Variants of a minibinder against the bleomycin resistance protein

The target was the bacterial bleomycin resistance protein, with this sequence: MRLQGTAIPTLPSRSLPQTLAFYQRLGFGGELRGGDTYAVVQRDGVEFHFFFHPELRPGESSAGFYLRVEDVDGVYQDFAVARLPQQGIPRMDALEDKPWGMREFAVVDPDGNLLRIGQRSPGAAR

The starting design was a 78-residue minibinder: MTRAQQIVAEAVKQVMRAGSKADVKDVPRLESLLRTARFLLAEARKVFPASKPSAERYDVFYDLNELIGYLEEQLARN

Predicted structure:
Amino acid sequence: MRLQGTAIPTLPSRSLPQTLAFYQRLGFGGELRGGDTYAVVQRDGVEFHFFFHPELRPGESSAGFYLRVEDVDGVYQDFAVARLPQQGIPRMDALEDKPWGMREFAVVDPDGNLLRIGQRSPGAAR
Amino acid sequence: MTRAQQIVAEAVKQVMRAGSKADVKDVPRLESLLRTARFLLAEARKVFPASKPSAERYDVFYDLNELIGYLEEQLARN
């Protein structure tokens, strides 16, 4: 028996409509569910969900996930169209090669959720 | 972020960039980077207490732990 399946992150949101609008700027489709207590975003087979948490403090969140992609440079350029700030909440950090063999950047959404997005660097044995 | 947090976060970025440029066979340089990263981890624990989570804290600790692990592995191979 092998464990097989797809993990779908669930993250908090102070405002599900605001969250859907944010991810639409990054090219995600989305919809509200459960009488507007839950939201789903998806793009190109990547899917994650949000639950309503109106008292969340974005500067104090530790929620997030890592997304491994096949073309991190392409994703970076595509997300850059949204012109997110490079500081604060929300933001989009610069794409960088890391010493541990990953090429990655991060997005912080309006609720302080951290999405780290990366690709294994070609030829990296580190 | 507080000023102390900003100083630590910037120092972490600098040591990571130095780590990216270091020759994996340059043992003295790798050892120096490891000492610096361990020092910064101790400083990060002071200025980013676990009782106050944030995306900034997550990012700093993630980077430091990944860097330390990488440096330890490279030194073990030498």

All structures, and all verdicts on whether an edit strengthened, weakened or preserved binding, were computed rather than measured.

The first variant carried D59N, in the binder's third helix. D59 formed a salt bridge with target R116 but also lay near the like charge of target D93. In predicted binding, the variant was essentially unchanged, so the starting design remained the parent, the design on which the next edit was made. N59 hydrogen-bonded to R116 and rested against target L114. Relief from repulsion may have roughly paid for the lost salt bridge.

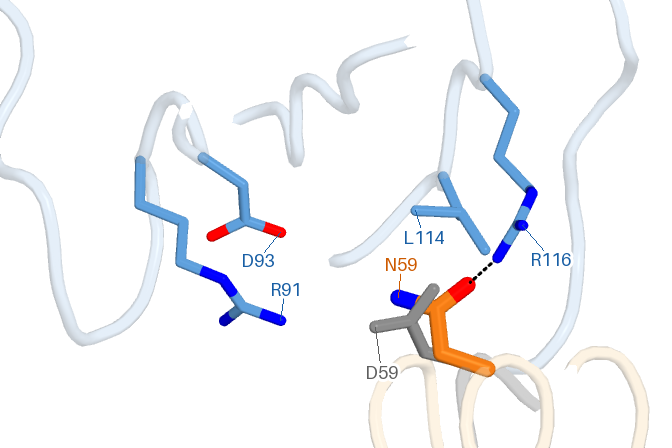
D59N beside target R91, D93, L114 and R116, with the old side chain in gray, the new one in orange and target residues in blue. Dashes in these pictures mark polar contacts in a single prediction; the description keeps to bonds found in a majority of the models.

M16V shortened a first-helix side chain that lay against target K98 and W100. Predicted binding went up, and this variant became the parent. V16 sat on target P99 and W100. Elsewhere, binder D59 gained contacts with target R91 and L114, and binder Y62 reached W100, while binder D63 lost its salt bridge to K98. A compact, branched side chain probably suited this target loop and let the third helix settle differently.

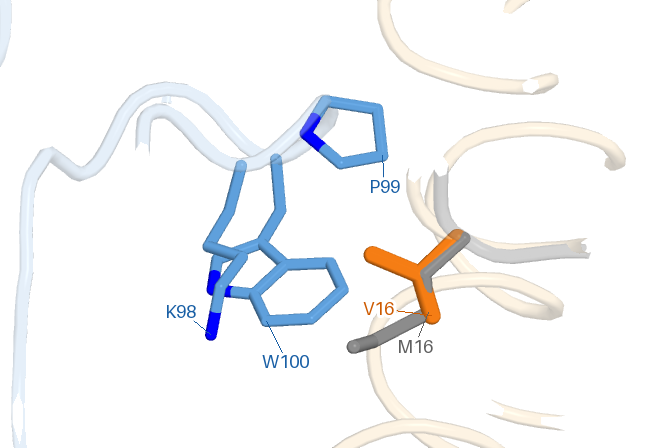
M16V beside target K98, P99 and W100.

One helical turn along, S20L replaced a serine that hydrogen-bonded to the backbone of target D97. The edit seemed to help modelled binding and was carried forward. L20 could not make that hydrogen bond, but it lay against target D97 and P99. Covering the nonpolar proline ring was plausibly worth more than a polar contact for which water could compete.

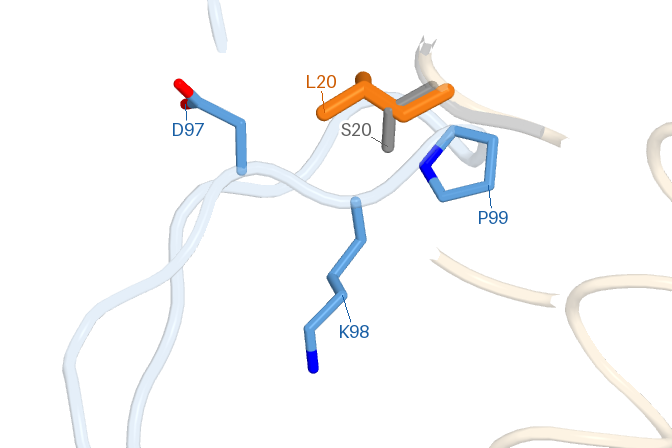
S20L with target D97, K98 and P99.

D63W put a bulky aromatic residue in the third helix, where the aspartate touched target W100, paired with target R116 and sat near the negative charge of target E104. With this edit made, the binder was predicted to bind far worse, and the parent stood. The variant could not be placed reliably on the target, so its contacts were unknown. Most likely the indole was too large for the space the aspartate had occupied.

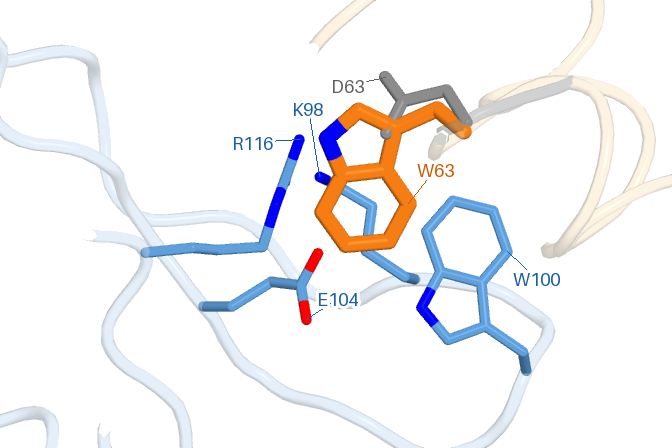
D63W laid onto the parent's pose, with target K98, W100, E104 and R116.

E66L made a third-helix residue nonpolar where it leaned on target W100. The edit seemed to hurt in the predictions and was dropped. L66 still touched W100, but binder L67 and Y70 lost contact with that ring, and a salt bridge between binder E73 and target R126, which had appeared with S20L, was gone. Leucine's branched shape may have disturbed the fit around the tryptophan, so an aromatic neighbor did not automatically call for a greasier partner.

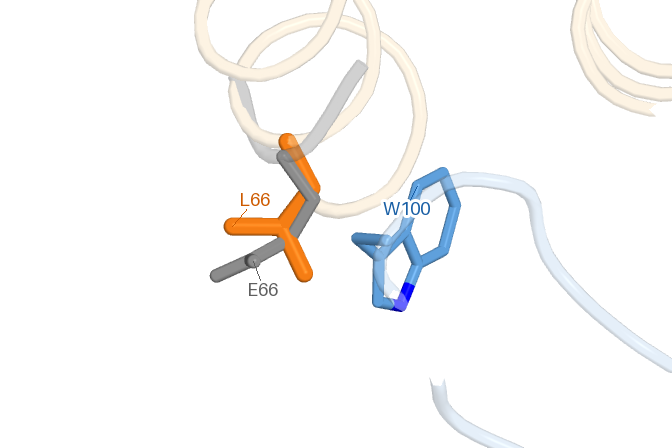
E66L next to target W100.

At the same position, E66K reversed the charge of the glutamate resting on target W100. With E66K, the binder was expected to bind more tightly, and the variant became the parent. K66 kept the W100 contact, and lysine's long chain and positive tip plausibly suited the electron-rich ring. Binder L67 again lost W100, and binder E73 again lost target R126, so those losses alone were unlikely to explain the leucine result.

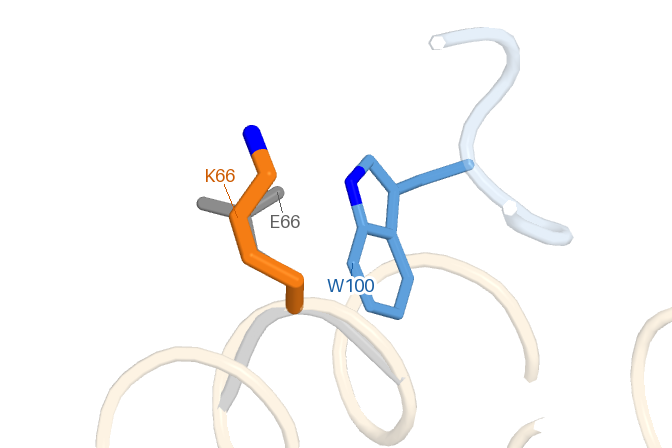
E66K next to target W100.

Y70E, farther along the third helix, exchanged a ring that covered target P99 and W100 for an acidic side chain. In terms of computed binding, the variant was impaired, and Y70 stayed. E70 still reached both residues, although the backbone hydrogen bond between binder S54 and target S61 disappeared. A flexible, charged side chain was probably a poorer cover for these rings than a broad aromatic face.

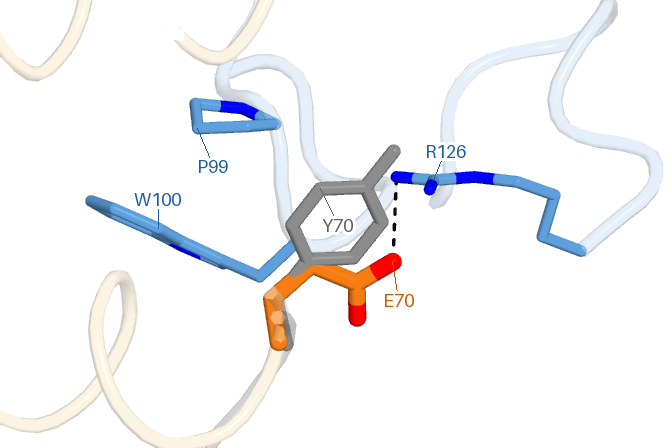
Y70E with target P99, W100 and R126.

A55M enlarged a residue at the start of the third helix, where alanine touched target V108 and shared a backbone hydrogen bond with target S61. Predicted binding went down, and the edit was set aside. M55 kept those contacts and added target I89 and L114. However, binder S54 lost its backbone bond to S61, and binder D59 and E56 lost their salt bridges to target R91. The extra bulk appeared to win contacts for itself by displacing its neighbors.

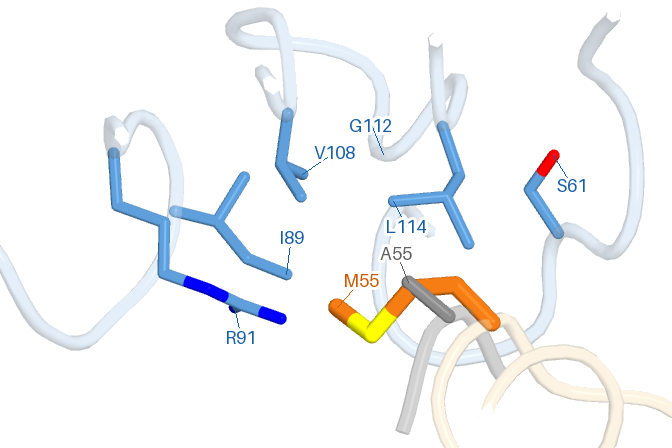
A55M among target S61, I89, R91, V108, G112 and L114.

Y62F removed the hydroxyl from a third-helix tyrosine that lay against the target's Y66, W100 and R116. The edit looked neutral for modelled binding, and the parent was retained. F62 stayed against target Y66 and R116 but no longer reached W100. This suggested that, in this parent, the ring supplied most of what the position contributed.

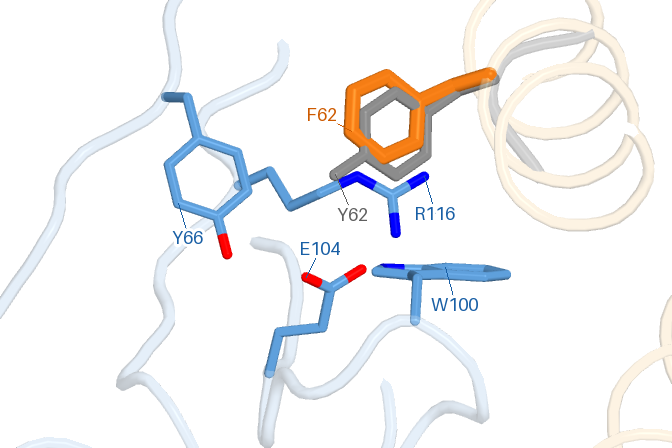
Y62F with target Y66, W100, E104 and R116.

G19D added a side chain to the first helix where glycine only grazed target P99. Once the edit was made, the binder was predicted to bind much worse, so glycine was kept. D19 pressed against P99, and binder L67 lost its own contact with that proline. The helix probably passed too close to the target loop to admit an aspartate, whose charge would also find no partner on a proline ring.

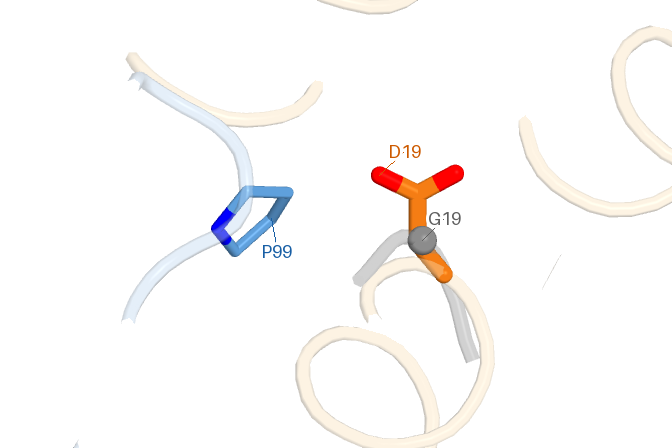
G19D next to target P99.

E56D shortened, by one methylene group, a third-helix acid that formed a salt bridge with target R91. The edit seemed to help predicted binding and joined the parent. D56 kept the bridge. Binder A55 now touched target L114 and binder Y62 hydrogen-bonded to target E104, while binder D59 lost L114 and binder D63 lost its bridge to target R116. The shorter link may have seated the helix better, though these mixed changes offered no single explanation.

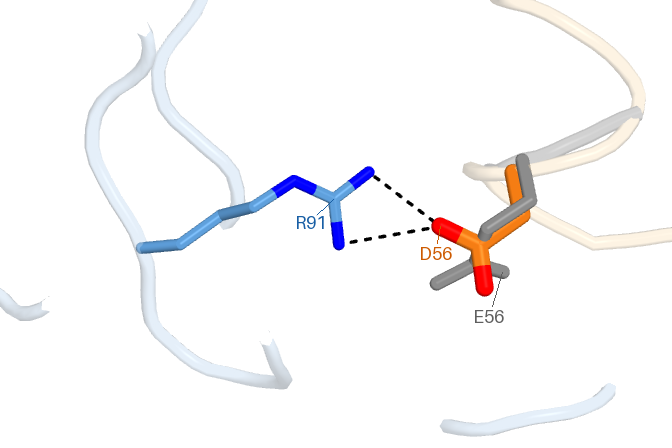
E56D next to target R91.

L67M swapped a third-helix leucine resting on target P99 for a longer, unbranched side chain. With L67M, the binder was expected to bind less tightly, and the leucine stayed. M67 touched both P99 and target W100, and binder D63 regained its salt bridge to target R116. These added contacts did not explain the decline, although the cost of ordering a flexible methionine was one possibility.

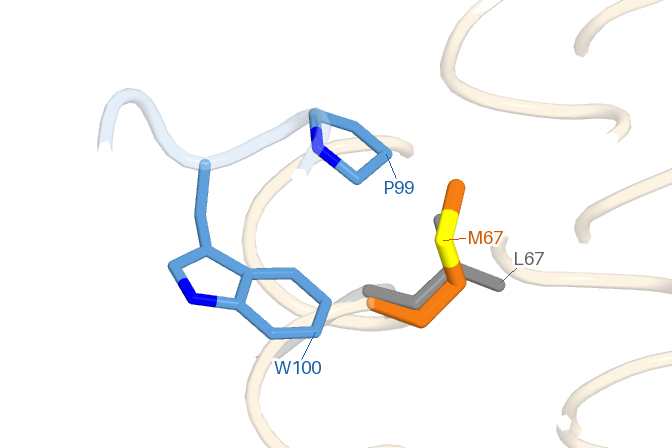
L67M with target P99 and W100.

D59I returned to the third-helix aspartate, which in this parent bridged to target R91 and R116 while still lying near target D93. As far as predicted binding went, the variant was improved, and it became the parent. I59 gave up the salt bridges and settled against target L114. Binder D63 recovered its bridge to R116, while binder A55 lost L114 and binder Y62 lost target W100 and E104. Asparagine had also removed the charge and reached L114 without benefit, albeit in an earlier parent, so the gain probably owed something to isoleucine's nonpolar surface.

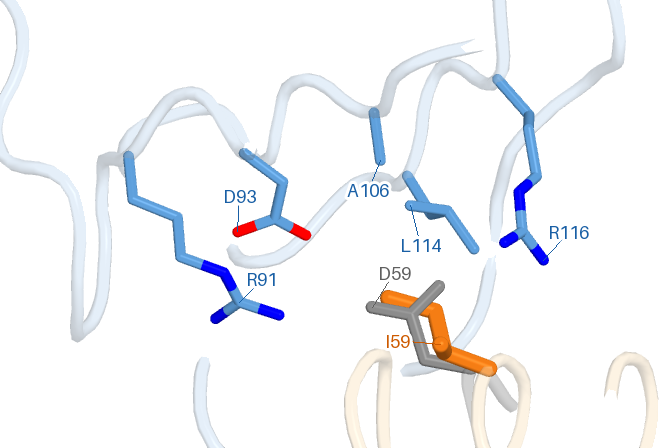
D59I among target R91, D93, A106, L114 and R116.

L20F placed an aromatic ring in the first helix, where leucine lay against target D97 and P99. Computed binding fell, and L20 was retained. F20 touched the same residues, so the contacts gave no clear reason. Taken with the earlier serine, the result suggested a preference for a nonpolar side chain of moderate size over either a small polar one or a large, rigid ring.

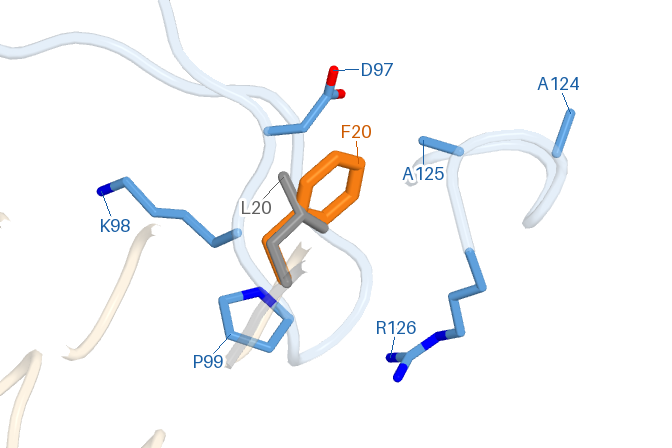
L20F with target D97, K98, P99, A124, A125 and R126.

V24P introduced proline into a binder loop, at a position with no lasting contact with the target. It appeared neutral for predicted binding and was not carried forward. P24 likewise found no consistent partner. Proline restricts the backbone, but this loop apparently accepted the restriction with little consequence for the interface.

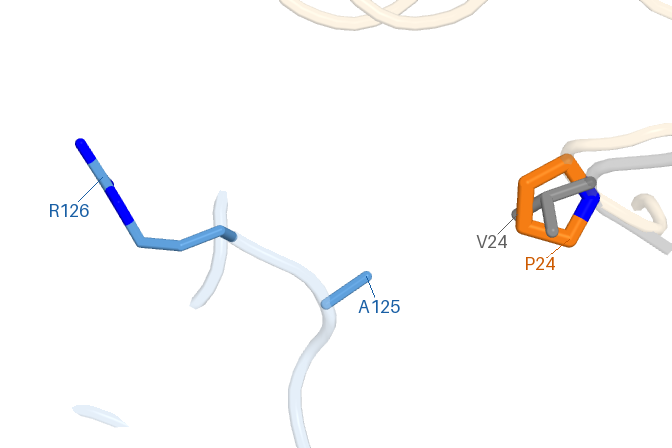
V24P with target A125 and R126.

Y58N replaced a third-helix tyrosine that leaned on target L114 with a small amide. With this edit in place, the binder was predicted to bind better, and the variant became the parent. N58 still touched L114 and hydrogen-bonded to target R116 through both its backbone and its side chain. Binder Y62 regained target W100, while binder D63 lost its bridge to R116. The shorter residue probably let the arginine come in to well-placed hydrogen-bond acceptors.

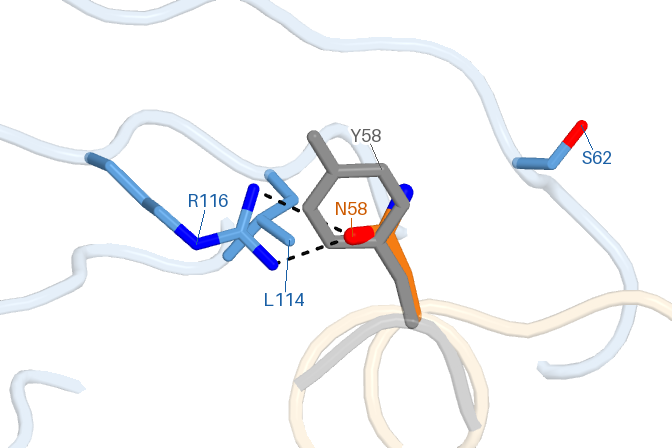
Y58N with target S62, L114 and R116.

P53L altered the binder loop just before the third helix, where proline only brushed target G59, E60, S61 and S62. The edit seemed to make little difference in the predictions, and the parent stood. L53 skimmed the same stretch, while binder K52 came against E60 and formed a salt bridge with it. That pairing between loops may have been worth little, or been offset by the loss of proline's rigidity.

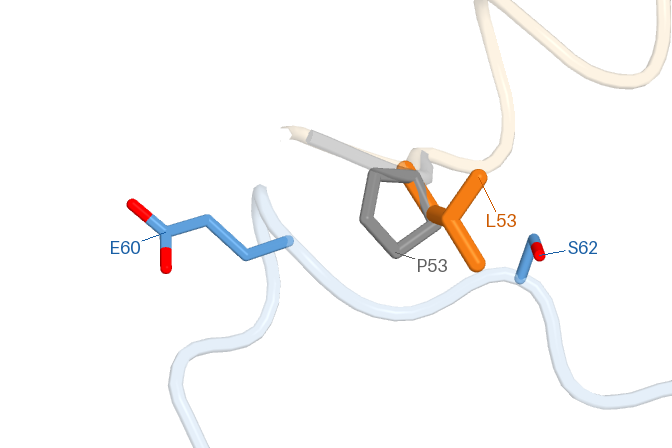
P53L with target E60 and S62.

Y70F took the hydroxyl off the third-helix tyrosine, which by then rested only on target P99. With Y70F, the binder was expected to bind about as tightly, so the edit was not adopted. F70 stayed on P99, binder L67 regained that proline, and binder L20 reached target K98. Alongside the glutamate result, this pointed to the ring as the useful part of the residue.

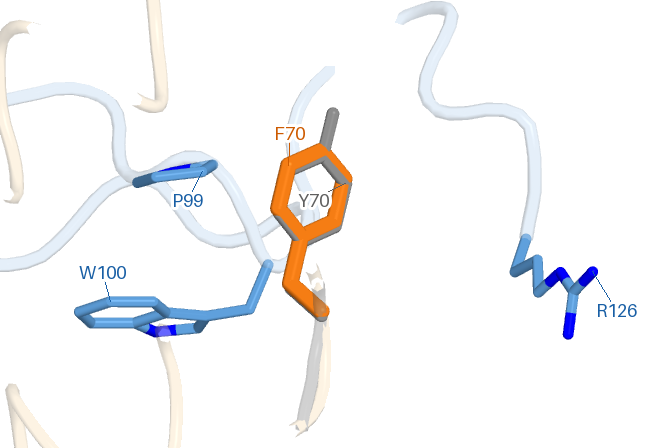
Y70F with target P99, W100 and R126.

The best design overall combined M16V, S20L, E56D, Y58N, D59I and E66K. It ranked far above the starting design in predicted binding, and its interface was modelled with confidence. Its sequence was: MTRAQQIVAEAVKQVVRAGLKADVKDVPRLESLLRTARFLLAEARKVFPASKPSADRNIVFYDLNKLIGYLEEQLARN

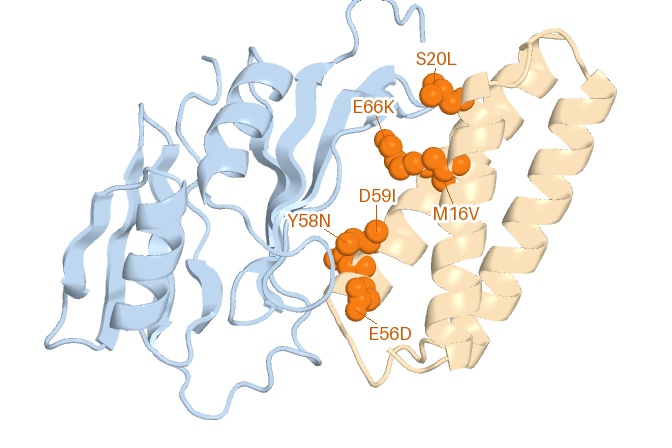
The whole final complex, with the target in pale blue, the binder in pale orange and side chains that differ from the start as orange spheres.

The predictions favored a binder that closely surrounded the target's P99 and W100 loop. On the binder, that meant a compact valine at 16, leucine at 20 and 67, lysine at 66 and an aromatic ring at 70, with glycine at 19 leaving room for the approach. Binder position 62 accepted either tyrosine or phenylalanine. Binder R17 paired with target E96 in both the starting and final designs, though no variant tested it.

Around target V108, L114 and R116 and the nearby R91, the predictions favored modest side chains matched to their partners. Binder A55 fitted against V108 while its backbone bonded to target S61, the short acid D56 paired with R91, N58 offered hydrogen bonds to R116, and the nonpolar I59 lay on L114.

The predictions weighed most heavily against tryptophan at binder position 63 and aspartate at 19. They also disfavored methionine at 55 or 67, phenylalanine at 20, leucine at 66 and glutamate at 70. Several of those side chains kept or added contacts, so this target appeared to reward a fit in size and chemistry more than simply touching more of its surface.